Q: The target is the UPF0102 protein SAMEA3545267_01512 from Clostridia, with this sequence: MSDRLSRGKLGEDITADYLCKNDFEVVARNYHSRYGEIDIIAKNSEFIAFVEVKARNEKALERPAAAVTSAKRRKIIQTALIFLSEFEYDLQPRFDVCEITIDNRTNMLIELNYIENAFDTEGFL

The starting minibinder is: QRPIVHLSRADLENPATQQMIKDALRLFLEGKGPQGPVFRVPEKDKPLYWKVLISNQKEIRAQ

The predicted pose of the binder on its target:
């Protein structure tokens, strides 16, 4: 298994734990639609968050984190609409990004940066 | 160059406006590039906007 795939899975696990410790309940992981996928879907009393996890190694700290592309945002929004049509929640949708930096040698968490409301539907809808 | 359309709560409850939103949503779901207006909704009315989006998406899927 490549280091990228292992780091991605570890990053998702760390993000899910972070969300639970911050009063979110994870309701789905790796939710797929014909348009794309969403890494983590989590809810609390006010929001249902569609979370993109971006995992990187310690060398990536020498560069700015890459933004979620317009194409990826489109796929996430499309997939979220399908999820919300299939599961009824009376919660405000929110699109978040969790940036995870992991030491490539030890697989230890170096940095977690959780970005609430990283993007919305403006420009798409 | 897309026109901006500001939607009030009354607009969101208006069937003609809901159809306009549905038409834009259909294009979005078909994978076509950004076309038609950009809708702007006050933060206080975004829950209603999302309900309109979800309802329209359900109708499109049923067709």
């Amino acid at each position: 298994m490549s280091d990228r795939l292992s780091r991605g899975k570890l990053g998702e696990d760390i993000t899910a734990d972070y969300l639970c410790k911050n009063d979110f309940e994870v309701v789905a992981r790796n939710y797929h639609s014909r348009y794309g996928e969403i890494d983590i879907i989590a809810k609390n009393s006010e929001f249902i968050a569609f979370v993109e996890v971006k995992a990187r190694n310690e060398k990536a700290l020498e560069r700015p984190a890459a933004a979620v592309t317009s194409a990826k945002r489109r796929k996430i929004i499309q997939t979220a609409l399908i999820f919300l049509s299939e599961f009824e929640y009376d919660l405000q949708p929110r699109f978040d990004v969790c940036e995870i930096t992991i030491d490539n040698r030890t697989n230890m968490l170096i940095e977690l940066n959780y970005i609430e409301n990283a993007f919305d539907t403006e420009g798409f809808l | 160059q897309r026109p901006i359309v500001h939607l009030s709560r009354a607009d969101l409850e208006n069937p003609a406006t809901q159809q306009m939103i549905k038409d834009a949503l259909r294009l979005f779901l078909e994978g076509k590039g950004p076309q038609g207006p950009v809708f702007r909704v006050p933060e206080k009315d975004k829950p209603l906007y999302w309900k309109v989006l979800i309802s329209n998406q359900k109708e499109i899927r049923a067709q």

A: All structures and outcomes here are computed predictions, plausible but unconfirmed by measurement.

Q: Is binding to the target preserved in the binder's Val38→Leu mutant?

A: Preserved and improved, the predictions say. Val38, on the binder's second strand, only grazes the target's Glu122 and Gly123. The longer leucine settles against Gly123, Phe124 and Leu125 in that target loop, probably burying more nonpolar surface. Meanwhile, binder Arg2 shifts its hydrogen bond from the backbone of target Gly123 to that of Phe124. This becomes the best design so far, and Leu38 is carried forward.

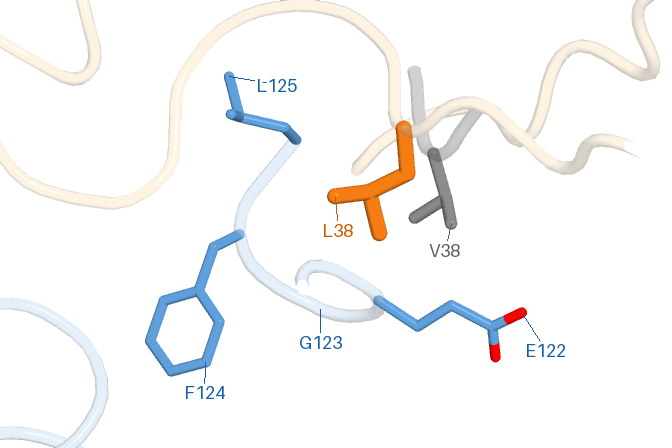
Val38→Leu, with the old side chain in gray, the new one in orange, and target Glu122, Gly123, Phe124 and Leu125 in blue. These views use one predicted model apiece and draw its polar contacts as dashes; the text counts only contacts that most of the models share.

Q: With Gly33→Glu added, would the binder hold onto the target more firmly?

A: No, it is predicted to hold about as firmly as before. Neither glycine nor glutamate makes lasting contact with the target from this binder loop, so the new charge appears to have no partner. Gly33 stays.

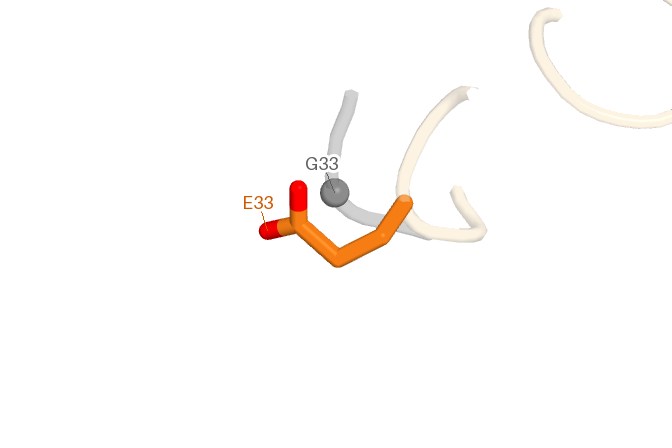
Gly33→Glu, with no target residue near enough to be drawn.

Q: Does Ile54→Gln cost us anything in binding?

A: Yes, a great deal of predicted binding is lost. Ile54, on the binder's third helix, rests against target Leu84. Glutamine reaches the same residue, but it sets a polar amide against a hydrocarbon side chain that cannot hydrogen-bond with it, which is the likely problem.

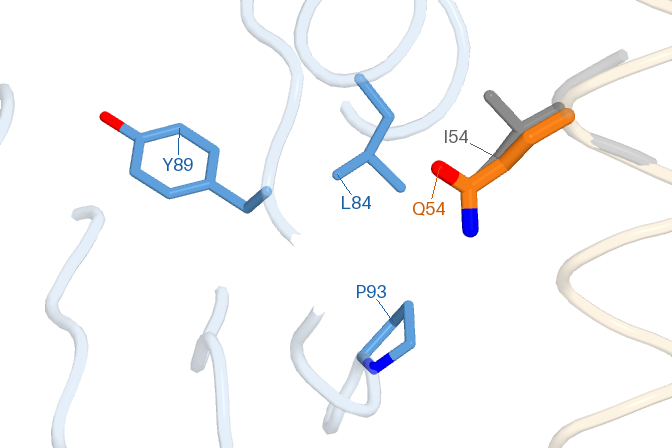
Ile54→Gln beside target Leu84, Tyr89 and Pro93.

Q: Does binding survive in the Arg61→Leu mutant?

A: Yes, it is essentially preserved in the model. Arg61, on the binder's third helix, forms a hydrogen bond with target Ser85 and a salt bridge with target Glu86. Leucine gives up both and leans on target Ile82 instead. The hydrophobic contact seems to be an even trade for the polar ones, and Arg61 is kept.

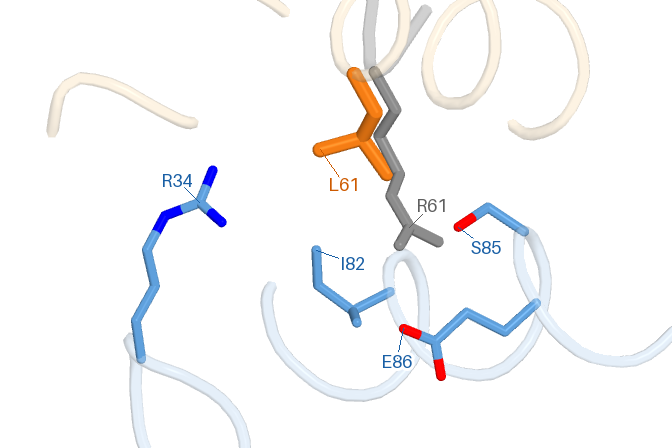
Arg61→Leu with target Arg34, Ile82, Ser85 and Glu86.

Q: Would Ile54→Tyr give the binder a firmer hold?

A: No, the computed hold is far weaker. Where isoleucine touches target Leu84, tyrosine also reaches Ser85 and Glu88. Other contacts rearrange: binder Arg40 and Glu43 gain hydrogen bonds, but binder Leu29 leaves target Tyr35, and binder Lys46 loses its salt bridge to target Asp120. The ring may be too bulky to fit without disturbing the rest of the interface.

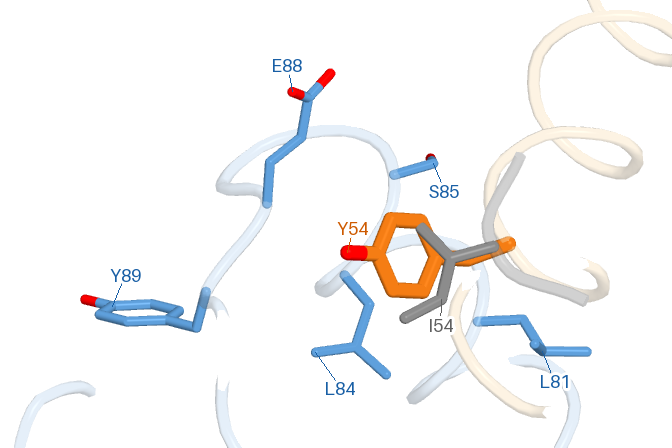
Ile54→Tyr among target Leu81, Leu84, Ser85, Glu88 and Tyr89.

Q: Is there a cost in binding to Lys58→Ser?

A: Yes, the predicted loss is large. From the binder's third helix, Lys58 lies against target Ser85 and pairs its positive charge with target Glu88. The short, neutral serine keeps neither contact, and the binder sits differently on the target. That suggests the lysine helps hold this helix in position.

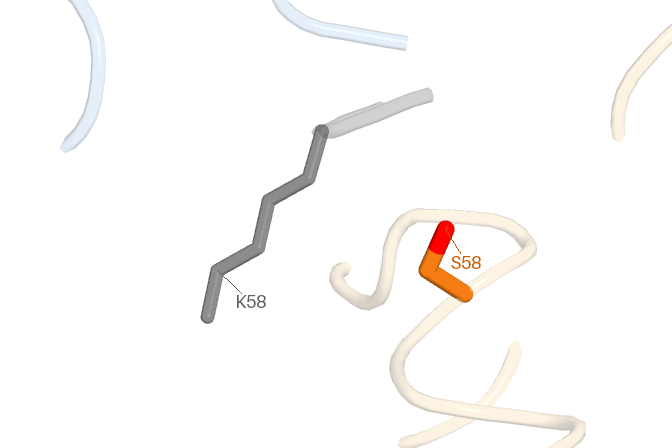
Lys58→Ser, with the old binder laid onto the new pose and no target residue close enough to show.

Q: Is binding preserved with Arg61→Thr?

A: No, it is predicted to be reduced. Threonine loses the arginine's links to target Ser85 and Glu86, finds no replacement, and the binder's placement changes. Since leucine is tolerated here, the charge itself seems dispensable. What may matter is enough length to reach the target helix.

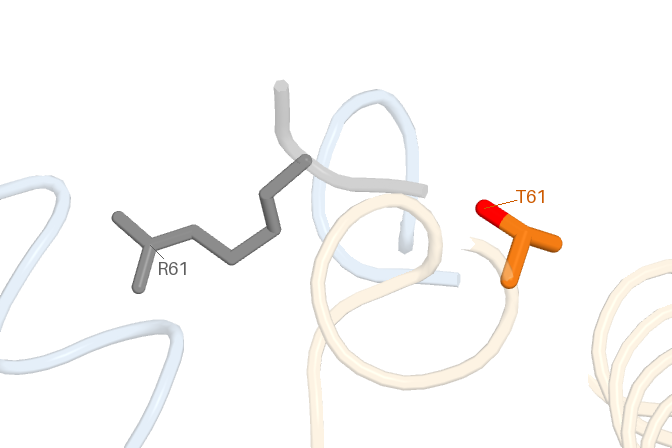
Arg61→Thr, with the old binder overlaid on the new pose and no target residue within drawing range.

Q: If the binder carried Arg2→Trp, would it grip the target more tightly?

A: No, less tightly, according to the model. Arg2, in a loop at the binder's N-terminus, donates a hydrogen bond to the backbone of target Phe124. Tryptophan makes no stable contact, so its large ring apparently offers nothing in return for that bond.

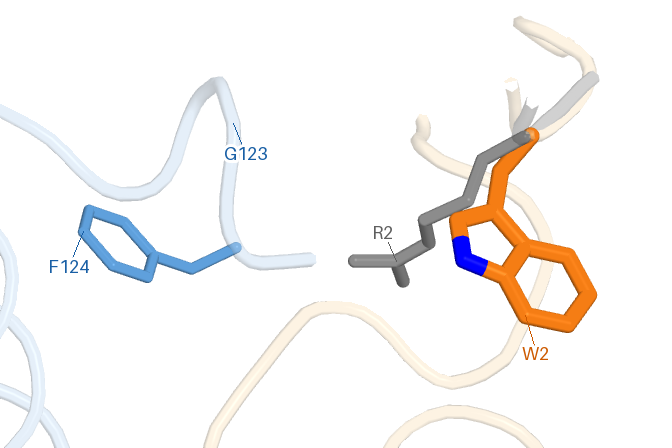
Arg2→Trp near target Gly123 and Phe124.

Q: Do we give up any binding with Lys58→Asn?

A: Yes, predicted binding falls. Asparagine just brushes target Ser85, and the salt bridge to target Glu88 is gone. Binder Arg61 also stops packing against target Glu86. The penalty is smaller than with serine, but both results point to a need for lysine's reach, its charge, or both.

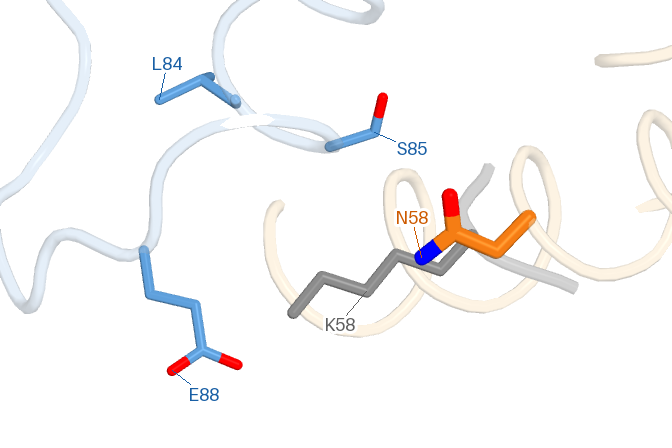
Lys58→Asn alongside target Leu84, Ser85 and Glu88.

Q: Does the Leu53→Lys mutant retain its binding?

A: No, modelled binding is sharply reduced. Leu53, on the binder's third helix, makes a hydrophobic contact with target Leu125. Lysine still touches that residue and adds a hydrogen bond to target Thr121, while the salt bridge between binder Lys46 and target Asp120 disappears. The new bond probably cannot repay the cost of moving a charge out of water into nonpolar surroundings.

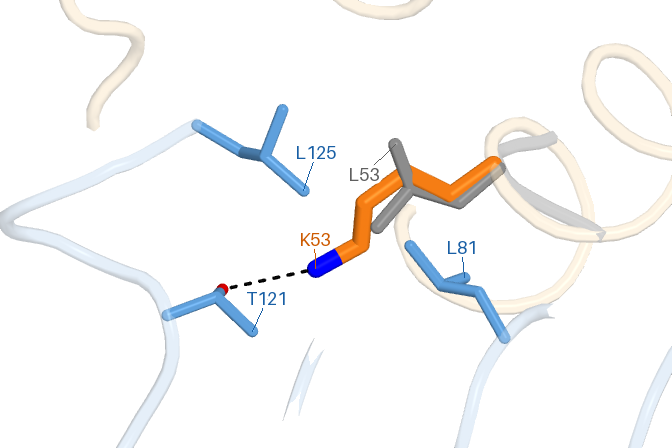
Leu53→Lys with target Leu81, Thr121 and Leu125.

Q: Would the binder hold on more firmly with Gln57→Met?

A: Yes, it is predicted to hold far more firmly. Gln57, on the binder's third helix, lies against target Leu81 and Ser85. Methionine keeps those neighbors and also reaches target Ile82. It is similar in size but nonpolar, which likely suits this hydrophobic stretch of target helix much better than an amide does. The best design so far now carries both Leu38 and Met57.

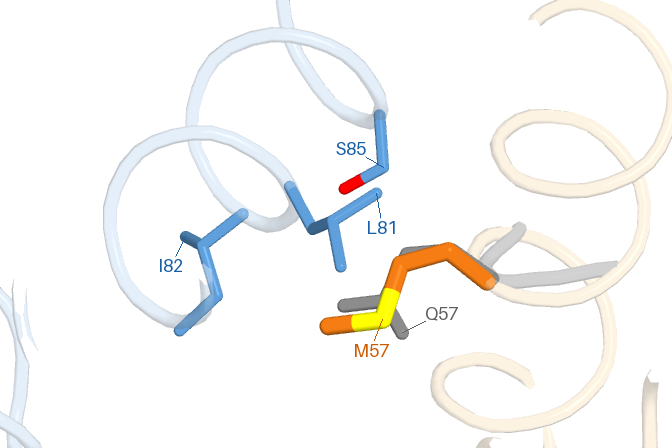
Gln57→Met facing target Leu81, Ile82 and Ser85.

Q: On that background, does Phe28→Val cost any binding?

A: Yes, computed binding drops steeply. Phe28, on the binder's second helix, nestles among target Arg74, Ile77, Gln78, Phe124 and Leu125. Valine retains the hydrogen bond from its backbone to Gln78, but packs only against Leu125. Binder Trp50 also loses touch with target Leu81, which binder Leu25 now contacts. Valine seems too short to fill the space the ring leaves.

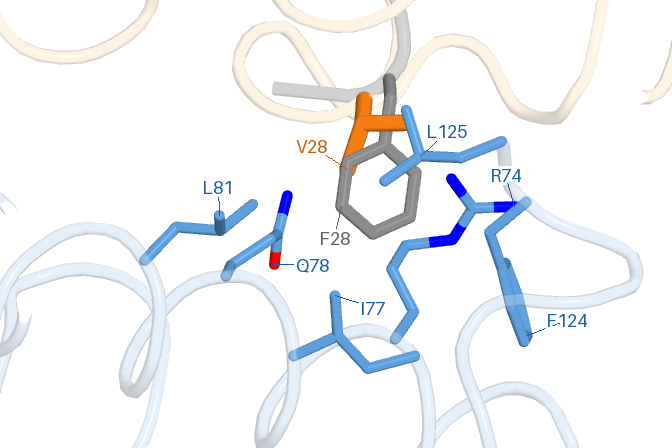
Phe28→Val among target Arg74, Ile77, Gln78, Leu81, Phe124 and Leu125.

Q: Is binding maintained in the Pro47→Arg mutant?

A: Yes, it is expected to be essentially unchanged. Pro47, early in the binder's third helix, only skims target Gln92. Arginine reaches Asp90 in a target loop and forms a salt bridge with it. The new contact brings no clear benefit, perhaps because water competes for both charges. Pro47 remains.

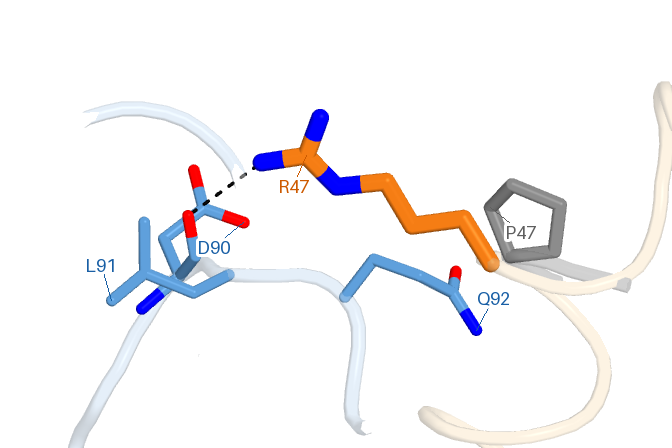
Pro47→Arg next to target Asp90, Leu91 and Gln92.

Q: Would Tyr49→Phe tighten the binder's hold?

A: No, the modelled hold is about the same. Tyr49, on the binder's third helix, has only glancing contact with target Thr121 and Leu125, and phenylalanine with Thr121 alone. The hydroxyl appears to contribute little, and the change is not adopted.

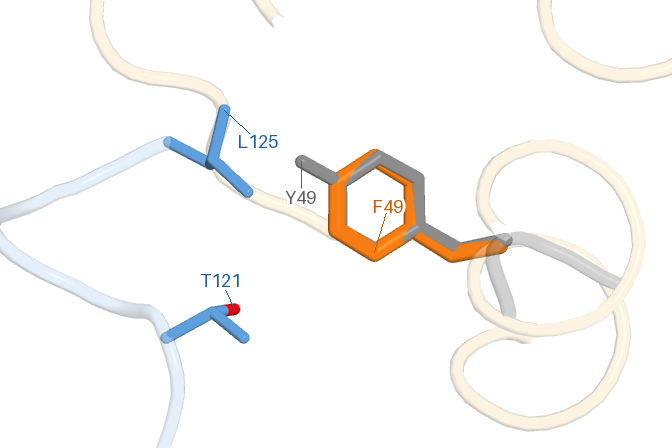
Tyr49→Phe near target Thr121 and Leu125.

Q: Does Ile54→Val carry a price in binding?

A: No, predicted binding holds. Valine is a carbon smaller than isoleucine, but is likewise branched and nonpolar, and it still rests on target Leu84. Set beside glutamine and tyrosine, it suggests that this position needs a compact hydrophobic side chain. With no clear gain, Ile54 stays.

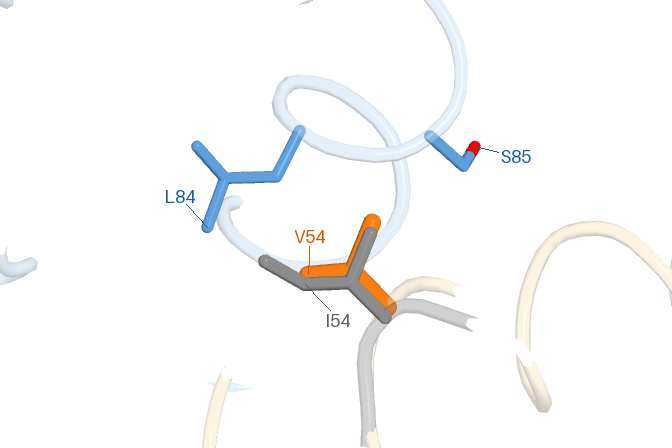
Ile54→Val beside target Leu84 and Ser85.

Q: Is binding to the target preserved after Arg40→Ile?

A: No, it is reduced in the prediction. Arg40, on the binder's second strand, lies along target Glu122 and forms a salt bridge with it. Isoleucine hardly reaches that glutamate and has no charge to offer. Binder Phe28 picks up a contact with target Leu81, but that apparently does not make up for the lost pairing.

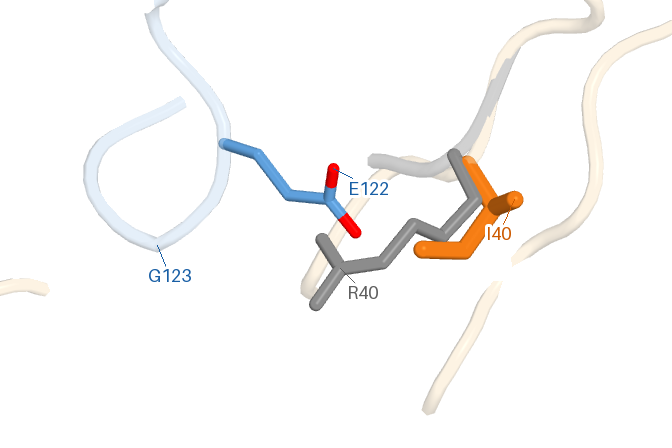
Arg40→Ile with target Glu122 and Gly123.

Q: With Phe28→Leu, would the target be held more firmly?

A: No, about as firmly as before, the model suggests. Leucine keeps the backbone hydrogen bond and the packing against target Arg74, Gln78 and Leu125, while giving up Ile77 and Phe124. Binder Trp50 loses target Leu81, as it does with valine. Leucine's ability to pack against Arg74 and Gln78 may therefore be what separates it from valine, and an aromatic ring seems optional. Phe28 is retained.

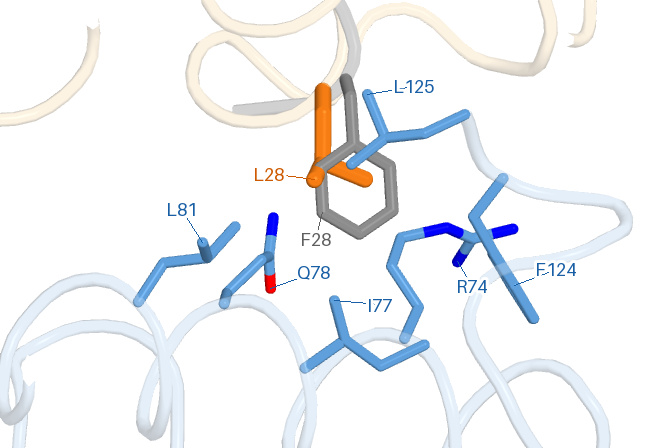
Phe28→Leu among target Arg74, Ile77, Gln78, Leu81, Phe124 and Leu125.

Q: Does Trp50→Leu cost us anything?

A: Yes, binding is predicted to weaken. From the binder's third helix, Trp50 spans target Leu81, Leu84, Pro93, Phe95 and Thr121. Leucine touches only Pro93, and the backbone hydrogen bond between binder Phe39 and target Leu125 is lost too. Being hydrophobic is probably not enough here, since covering this patch seems to take a broad side chain.

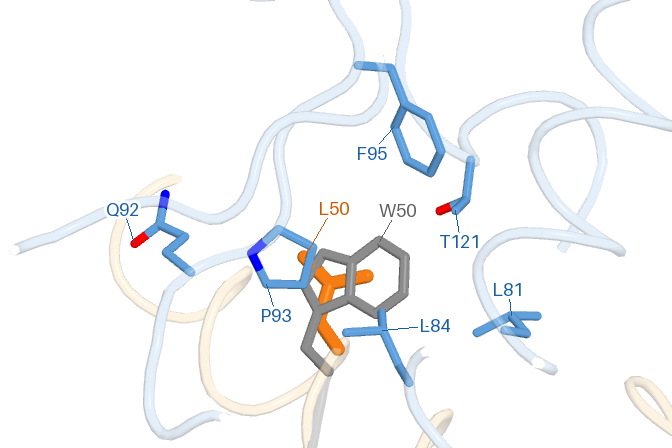
Trp50→Leu with target Leu81, Leu84, Gln92, Pro93, Phe95 and Thr121.

Q: Which design comes out best overall?

A: The Val38→Leu/Gln57→Met mutant, which is predicted to bind far better than the starting design and has a confidently modelled interface. Its sequence is: QRPIVHLSRADLENPATQQMIKDALRLFLEGKGPQGPLFRVPEKDKPLYWKVLISNMKEIRAQ

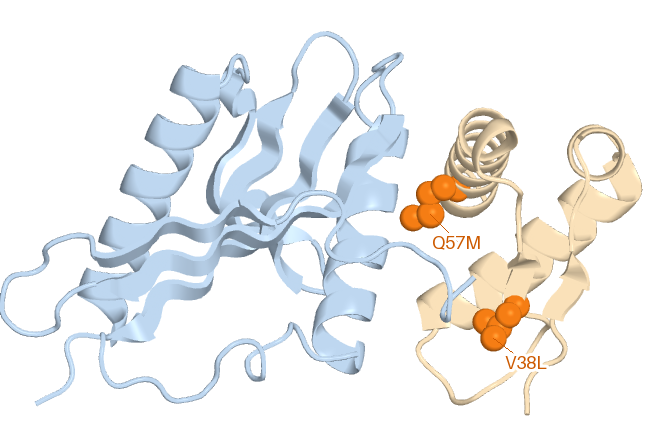
The whole final complex, with the target in pale blue, the binder in pale orange, and the Val38→Leu/Gln57→Met side chains as orange spheres.

Q: So what does this target want from a binder?

A: The predictions favor well-fitted hydrophobic side chains on two target surfaces: the helix from Arg74 to Glu86 and the loop ending in Leu125. Against the helix, the binder does best with a long nonpolar methionine at 57, a compact isoleucine or valine at 54, and a broad tryptophan at 50. Against the loop, leucines are favored at 38 and 53, while phenylalanine or leucine at 28 bridges both surfaces.

Around that core, they favor keeping binder Lys58 paired with target Glu88, binder Arg40 with target Glu122, and binder Arg2 with the target loop's backbone. Binder position 61 accepts arginine or leucine, both of which reach the target, and the changes tried at 33, 47 and 49 make little difference.

On the binder, the predictions argue against an amide at 54 or 57, lysine at 53, a bulky ring at 54, and shorter side chains that lose their partners at 28, 40, 50, 58 or 61. An extra contact is no guarantee of better predicted binding, especially when the side chain making it has the wrong size or polarity for its surroundings.